The target was methylmalonyl-CoA epimerase from Oceanobacillus.

Target sequence: MDFCARTKATADDRTMSLPPKISHIAIAVRDLDRALPFYTEVLGLQVVSKEELLSEGVRIVHLKAENILIELLEPSHTNSPVHSYLNKYGEGLHHIAFETNDIEKVFMDLKAKDLPIVNEGVKKGARNSEILFIHPSATNGTLVEFCEYKGRREQ

Starting binder: GYEEEVSKMSKEELDELADELVTFLSRSPDPEENYEAYAILNAIIAYKDENYGPDPNYLAYFIALV

The two are predicted to dock like this:
Amino acid sequence: MDFCARTKATADDRTMSLPPKISHIAIAVRDLDRALPFYTEVLGLQVVSKEELLSEGVRIVHLKAENILIELLEPSHTNSPVHSYLNKYGEGLHHIAFETNDIEKVFMDLKAKDLPIVNEGVKKGARNSEILFIHPSATNGTLVEFCEYKGRREQ
Amino acid sequence: GYEEEVSKMSKEELDELADELVTFLSRSPDPEENYEAYAILNAIIAYKDENYGPDPNYLAYFIALV
């Protein structure tokens, strides 16, 4: 009773599937414990991961909203860029992320089109991802991320 | 700490320094080890906001590698 069609349809697709899909929408919050009940109790979303990234000075909760994630970001350090964001703009939408299956190709394509990228090259992100951000001058003032997950989320 | 130094810089110099700091911090993001770089960047952001007004491009200074 082996191999259903479910097992390998996407395993080795190294070309970008266009259009890319939304990975997550990130929301900056001052306090995760105060913010979470709306998402978990009113919207009924399930928490799928909690992380602290000391290198970014943030605590992160991901909630599943069908085919995308809601990403709640709480600063854990006053030098966190999320803390600075909250000071300037308050709580709210921080960025939207699109998932790719080949982030190095995305980086090369963006450079070839002379599109501005905030970080130089691909960087490590949450949930074992690699990411890059487009400069908001190219997106009408929105922080847009591309991300590629290097392993599947398990358990 | 850095308000005086920042106030002596031109807009072009501030733009260049902010870009360099964002690039450096993307490679070495630990807030405790690099607190001085963050402090300088935040002083630049505050100065630009006060003297040049809001600009959606300032969002580039608030990325988190998440």

All structures and binding effects described here were computed, not measured.

Step 1 substituted V to K at position 66, where the valine lay against target I60, E71 and L73. Once lysine was introduced, the design became a weaker predicted binder, and the start remained the reference. No reliable pose emerged; a charge probably suited this partly hydrophobic site poorly.

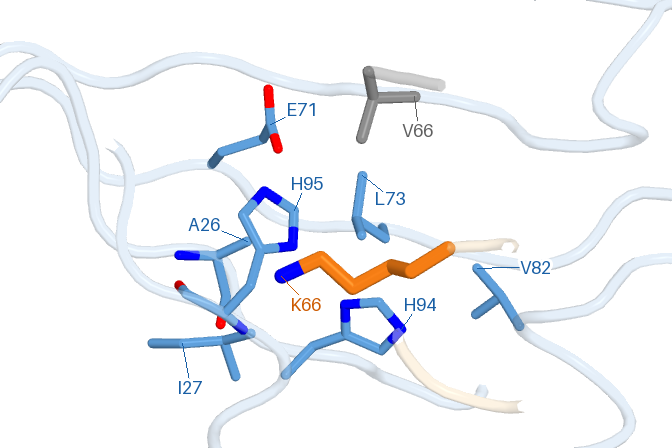
V to K at position 66, overlaid on the reference pose near target E71 and L73, with the old side chain gray, the new one orange and target residues blue. Throughout, dashed lines are the polar contacts of just the one model drawn; the text follows the consensus of the predictions, so the two can differ.

Step 2 combined L to W at position 59 with L to F at position 65. Binder L59 had touched target Y85, Y89 and L143, and L65 target E56, K123 and I131. Impaired binding followed in the prediction. The variant could not be placed confidently, and neither substitution could be blamed alone.

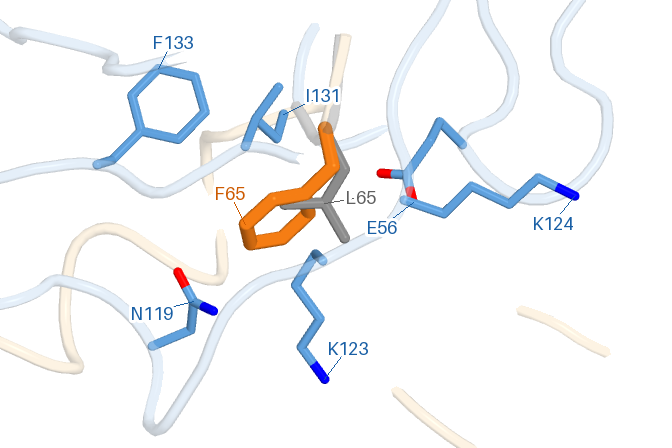
L to F at position 65, near target E56, K123 and I131.

Step 3 paired D to F at position 49 with L to I at position 65, replacing a salt-bridge partner of target K88 and the leucine against target E56, K123 and I131. The pair left the modelled hold looser. The pose was uncertain, though losing the charge pair may have contributed.

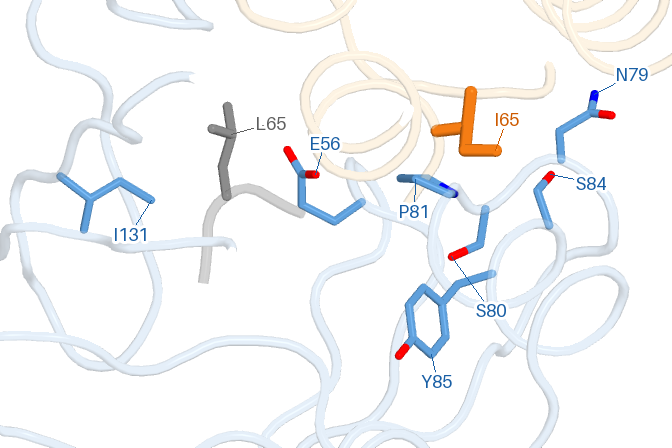
L to I at position 65, overlaid on the reference pose near target E56 and I131.

Step 4 substituted I to K at position 63, which had rested on target V118 and F133. With lysine in place, the binder was predicted to be weaker. It had no dependable pose, plausibly because burying a charge against hydrophobic residues is costly.

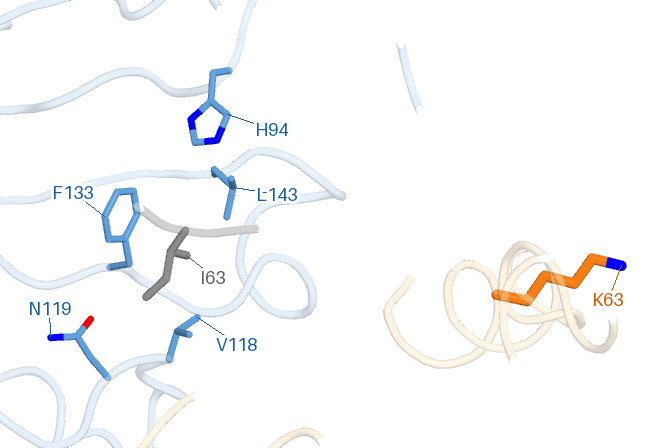
I to K at position 63, overlaid on the reference pose near target V118 and F133.

Step 5 combined A to Y at position 60 with L to F at position 65. The alanine had touched target V118, H135 and P136, and the leucine target E56, K123 and I131. Predicted binding was enhanced, and this variant became the reference. Binder Y60 lay on target H135 and P136, while F65 kept the leucine's contacts and added target N119 and F133. The rings probably filled more space, though this step did not separate their effects.

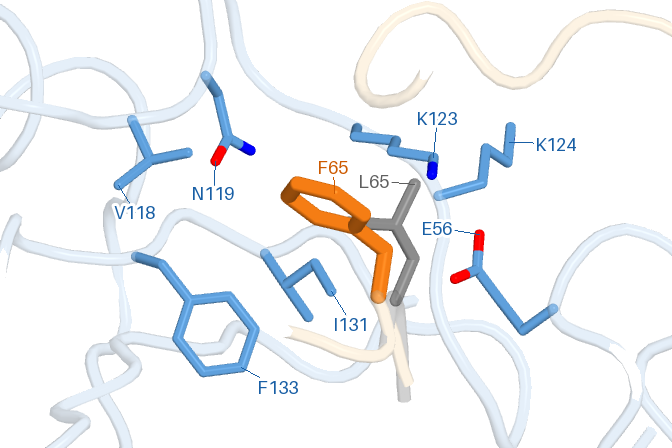
L to F at position 65, near target N119, I131 and F133.

Step 6 paired S to E at position 28 with Y to H at position 60. The serine had hydrogen-bonded to target K123, and the tyrosine had covered target H135 and P136. Together the substitutions loosened the computed hold. Without a trustworthy pose, the cause stayed unresolved.

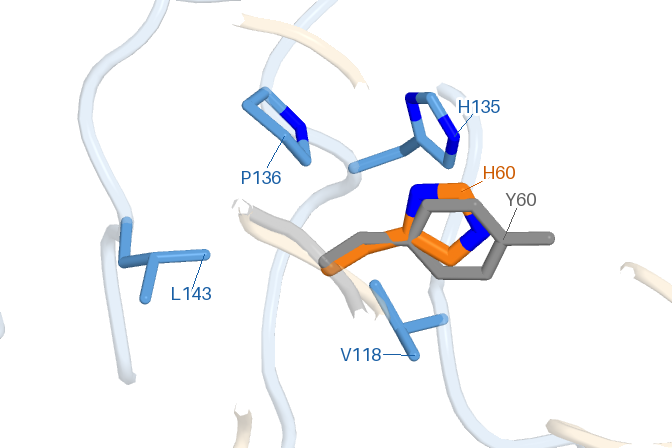
Y to H at position 60, near target H135 and P136.

Step 7 substituted A to D at position 46, a site in binder helix 3 with no steady target contact. Once aspartate was introduced, the design became a tighter predicted binder and the new reference. Binder D46 formed a salt bridge with target K88, likely complementing binder D49 about one helical turn away.

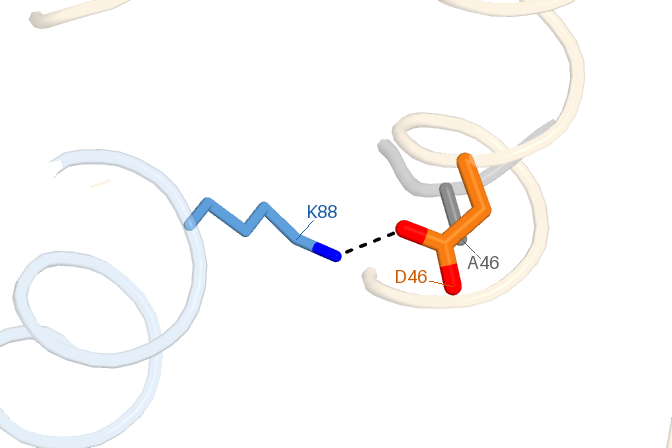
A to D at position 46, beside target K88.

Step 8 changed Y to R at position 60, whose ring touched target V118, H135 and P136 in the reference. A large impairment of modelled binding followed. Arginine still reached target H135 and P136 but not V118, suggesting that a flexible, charged chain covered this patch less well than tyrosine.

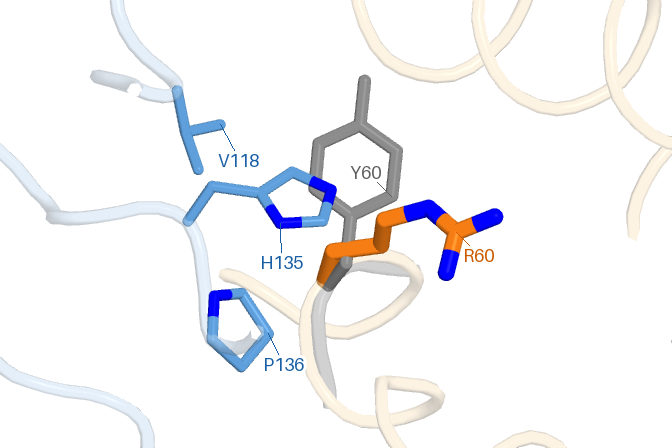
Y to R at position 60, near target V118, H135 and P136.

Step 9 substituted I to V at position 63, then in contact with target V118, F133 and L143. This left the predicted hold looser than the reference's. Valine, one carbon smaller, kept the first two contacts but lost L143, and probably underfilled the site.

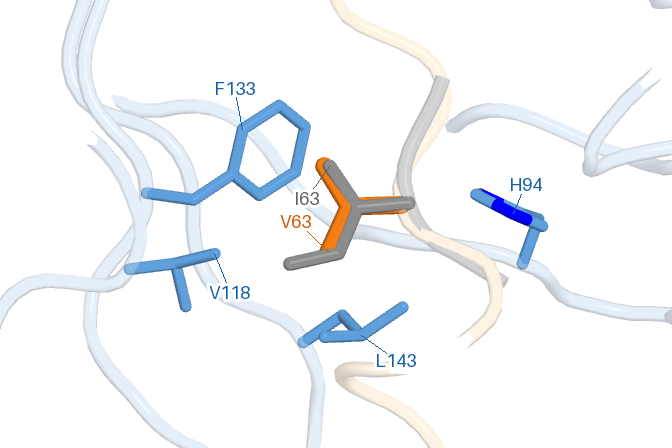
I to V at position 63, near target V118, F133 and L143.

Step 10 substituted S to Y at position 26, whose backbone hydrogen-bonded to target K123. With tyrosine introduced, the binder became weaker in the model. The bond persisted and the ring gained target V118 and N119, while contacts elsewhere shifted both ways. The contacts did not clearly explain the loss.

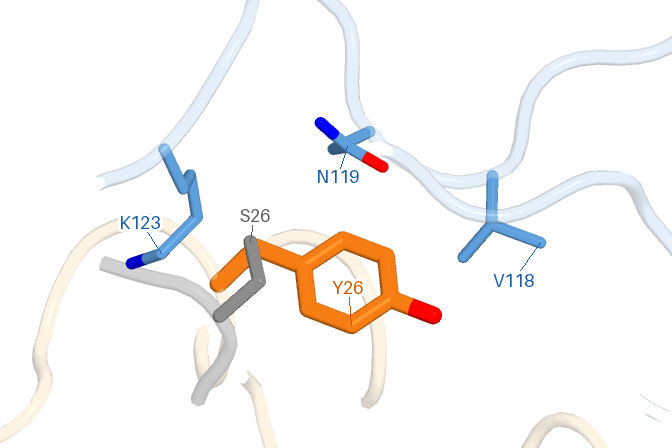
S to Y at position 26, near target V118, N119 and K123.

Step 11 changed P to D at position 29, a loop site with no stable target contact in the reference. A large enhancement of predicted binding followed, and the variant became the reference. Binder D29 formed a salt bridge with target K123, which also gained hydrogen bonds to the backbones of binder L25 and S28. Besides adding a charge, replacing the rigid proline may have let the loop settle around the lysine.

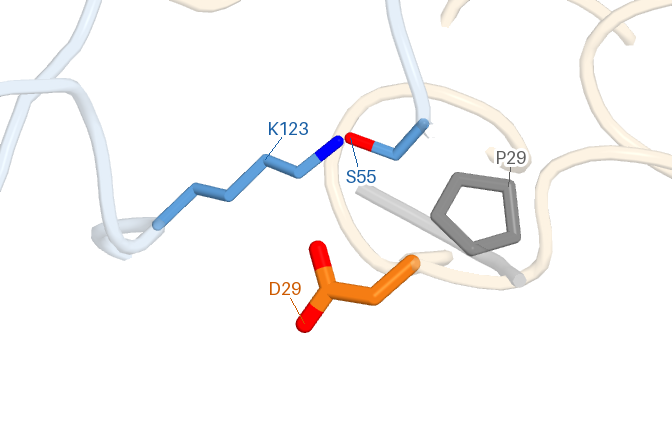
P to D at position 29, near target S55 and K123, with the old binder overlaid on the new pose.

Step 12 substituted Y to F at position 35. The tyrosine had hydrogen-bonded to the backbone of target L54 and touched target G57, H77 and N79. The computed hold stayed about as it was, and the reference was kept. Phenylalanine lost the bond but retained the packing and added target E56, so the hydroxyl seemed dispensable.

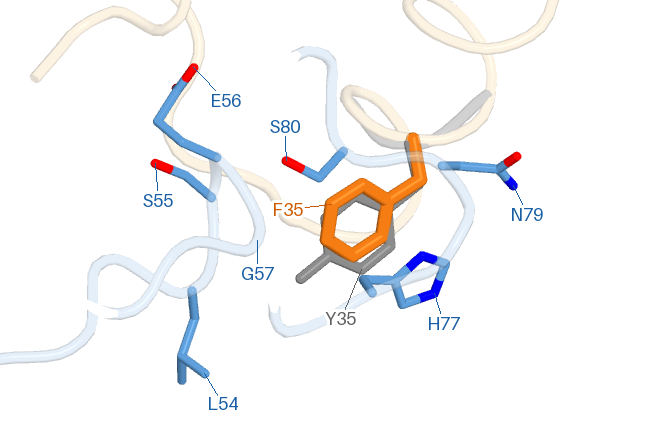
Y to F at position 35, near target L54, G57, H77 and N79.

Step 13 substituted I to M at position 63, seated against target V118, F133 and L143. Once methionine was introduced, the design became a much weaker predicted binder. Methionine touched the same residues, although contacts along binder helix 3 shifted. Isoleucine's particular size and branched shape may have mattered beyond its hydrophobicity.

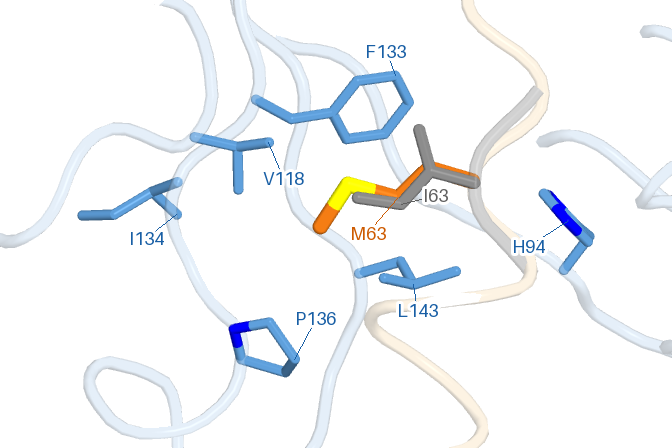
I to M at position 63, near target V118, F133 and L143.

Step 14 changed F to L at position 65, where the phenylalanine met target E56, V118, K123, I131 and F133. Predicted binding was greatly impaired. Leucine lost target V118, I131 and the backbone hydrogen bond to E56, and binder D29 lost its salt bridge. This reversal isolated the ring's value, which probably lay in filling the site and helping position target K123.

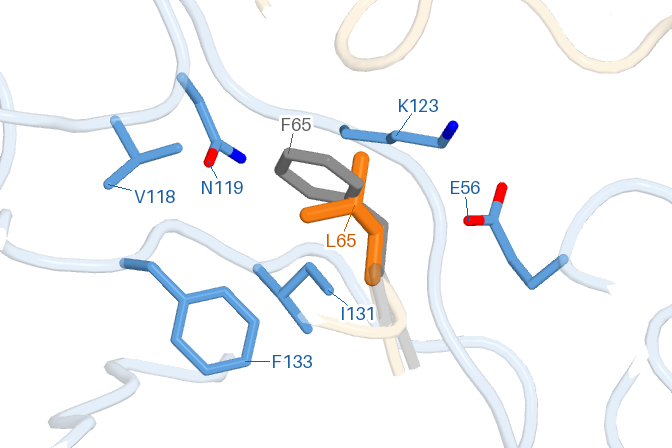
F to L at position 65, near target E56, K123, I131 and F133.

Step 15 substituted Y to Q at position 38, which had hydrogen-bonded to target E56 and leaned on both it and target P81. The substitution left the modelled hold looser. Glutamine touched target N79 and P81 but not E56, probably for lack of reach.

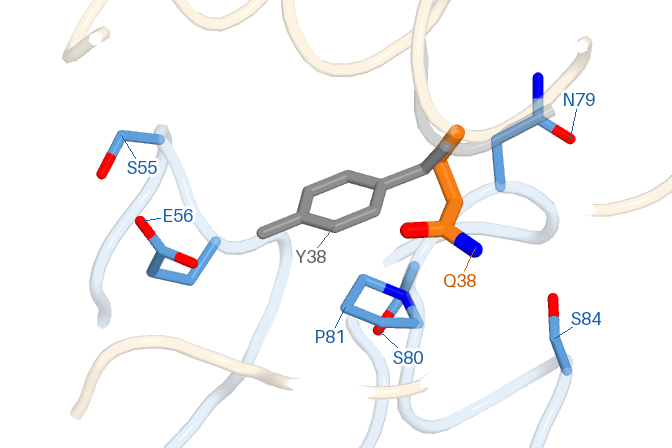
Y to Q at position 38, near target E56, N79 and P81.

Step 16 combined T to R at position 23 with Y to Q at position 35. The threonine had touched target E120, and the tyrosine target L54, G57, H77 and N79. With both introduced, the binder was predicted to be much weaker. Binder R23 gained a salt bridge with target E120, but binder Q35 only grazed target H77 and N79, and binder D46 lost its salt bridge. Losing the ring was a plausible cause, though neither substitution was tested alone.

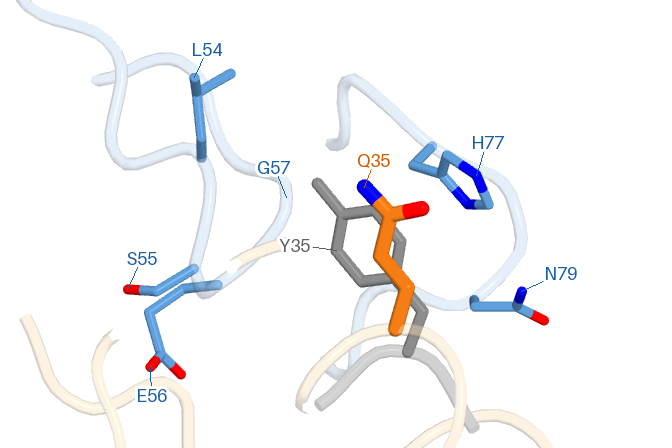
Y to Q at position 35, near target G57, H77 and N79.

Step 17 changed Y to H at position 38, again replacing the partner of target E56 and P81. What followed was impaired computed binding. Like glutamine, histidine touched target N79 and P81 and missed E56, suggesting that a smaller ring could not replace tyrosine's length and hydroxyl.

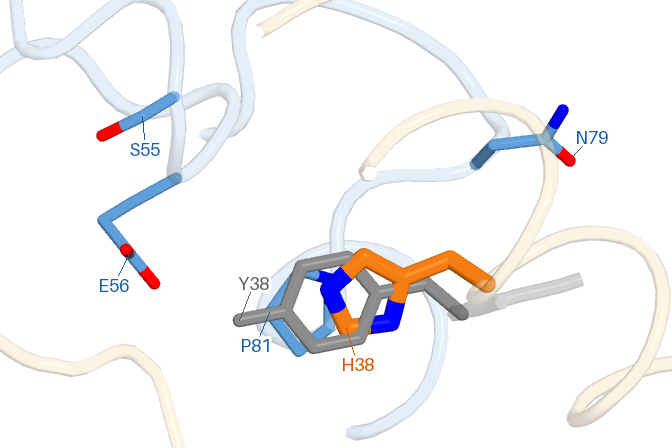
Y to H at position 38, near target E56, N79 and P81.

Step 18 substituted F to W at position 62, which sat against target S84, Y85 and Y89 with a backbone hydrogen bond to target H94. This left the predicted hold looser. Tryptophan kept those contacts and added target P81 and K88, but binder P31 and Y35 lost contacts. The extra bulk may have displaced binder helix 3.

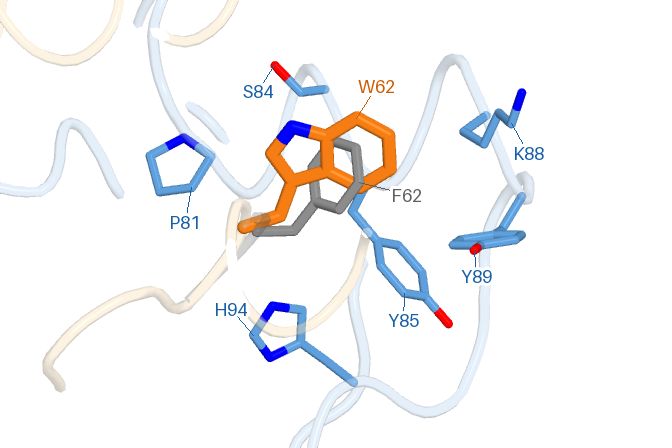
F to W at position 62, near target S84, Y85, K88 and Y89.

Step 19 substituted R to K at position 27, which formed a salt bridge with target E120. Once lysine was introduced, the binder was predicted to be neither clearly tighter nor weaker, and the reference stood. The bridge persisted, so either positive side chain appeared adequate.

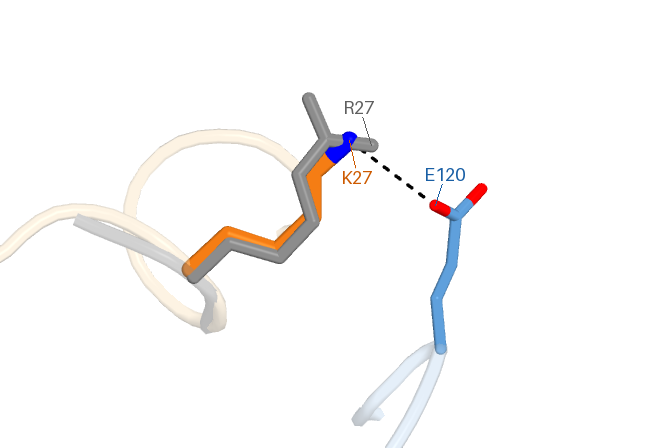
R to K at position 27, beside target E120.

The best design was the reference from step 11, predicted to bind far better than the start. It carried P to D at position 29, A to D at position 46, A to Y at position 60 and L to F at position 65.

Final binder: GYEEEVSKMSKEELDELADELVTFLSRSDDPEENYEAYAILNAIIDYKDENYGPDPNYLYYFIAFV

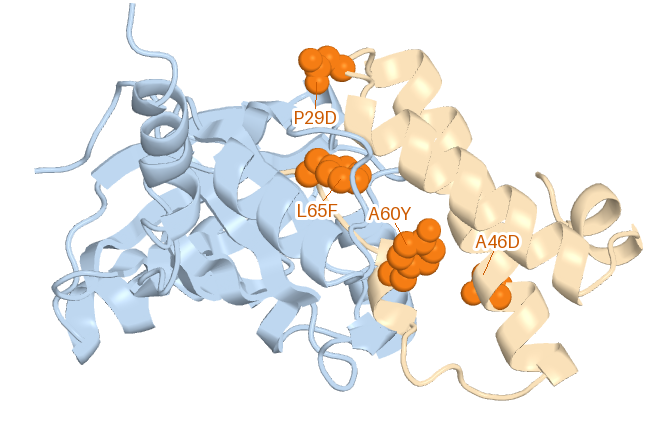
The final complex, with the target pale blue, the binder pale orange and side chains differing from the start as orange spheres.

The predictions favored a closely fitted hydrophobic binder C-terminus: phenylalanine at 65 against target I131 and F133, isoleucine at 63 against target V118, F133 and L143, phenylalanine at 62 against target Y85 and Y89, and tyrosine at 60 over target H135 and P136. Around it, they favored complementary charges, with aspartates at binder positions 29 and 46 facing target K123 and K88, and accepted arginine or lysine at 27 facing target E120. Binder helix 3 did best with an aromatic ring at 35 and a tyrosine at 38 reaching target E56. In the binder, the predictions disfavored positive charges at 60, 63 and 66, smaller side chains at 38, 63 and 65, methionine at 63, and added bulk at 26 or 62, even where it made new contacts.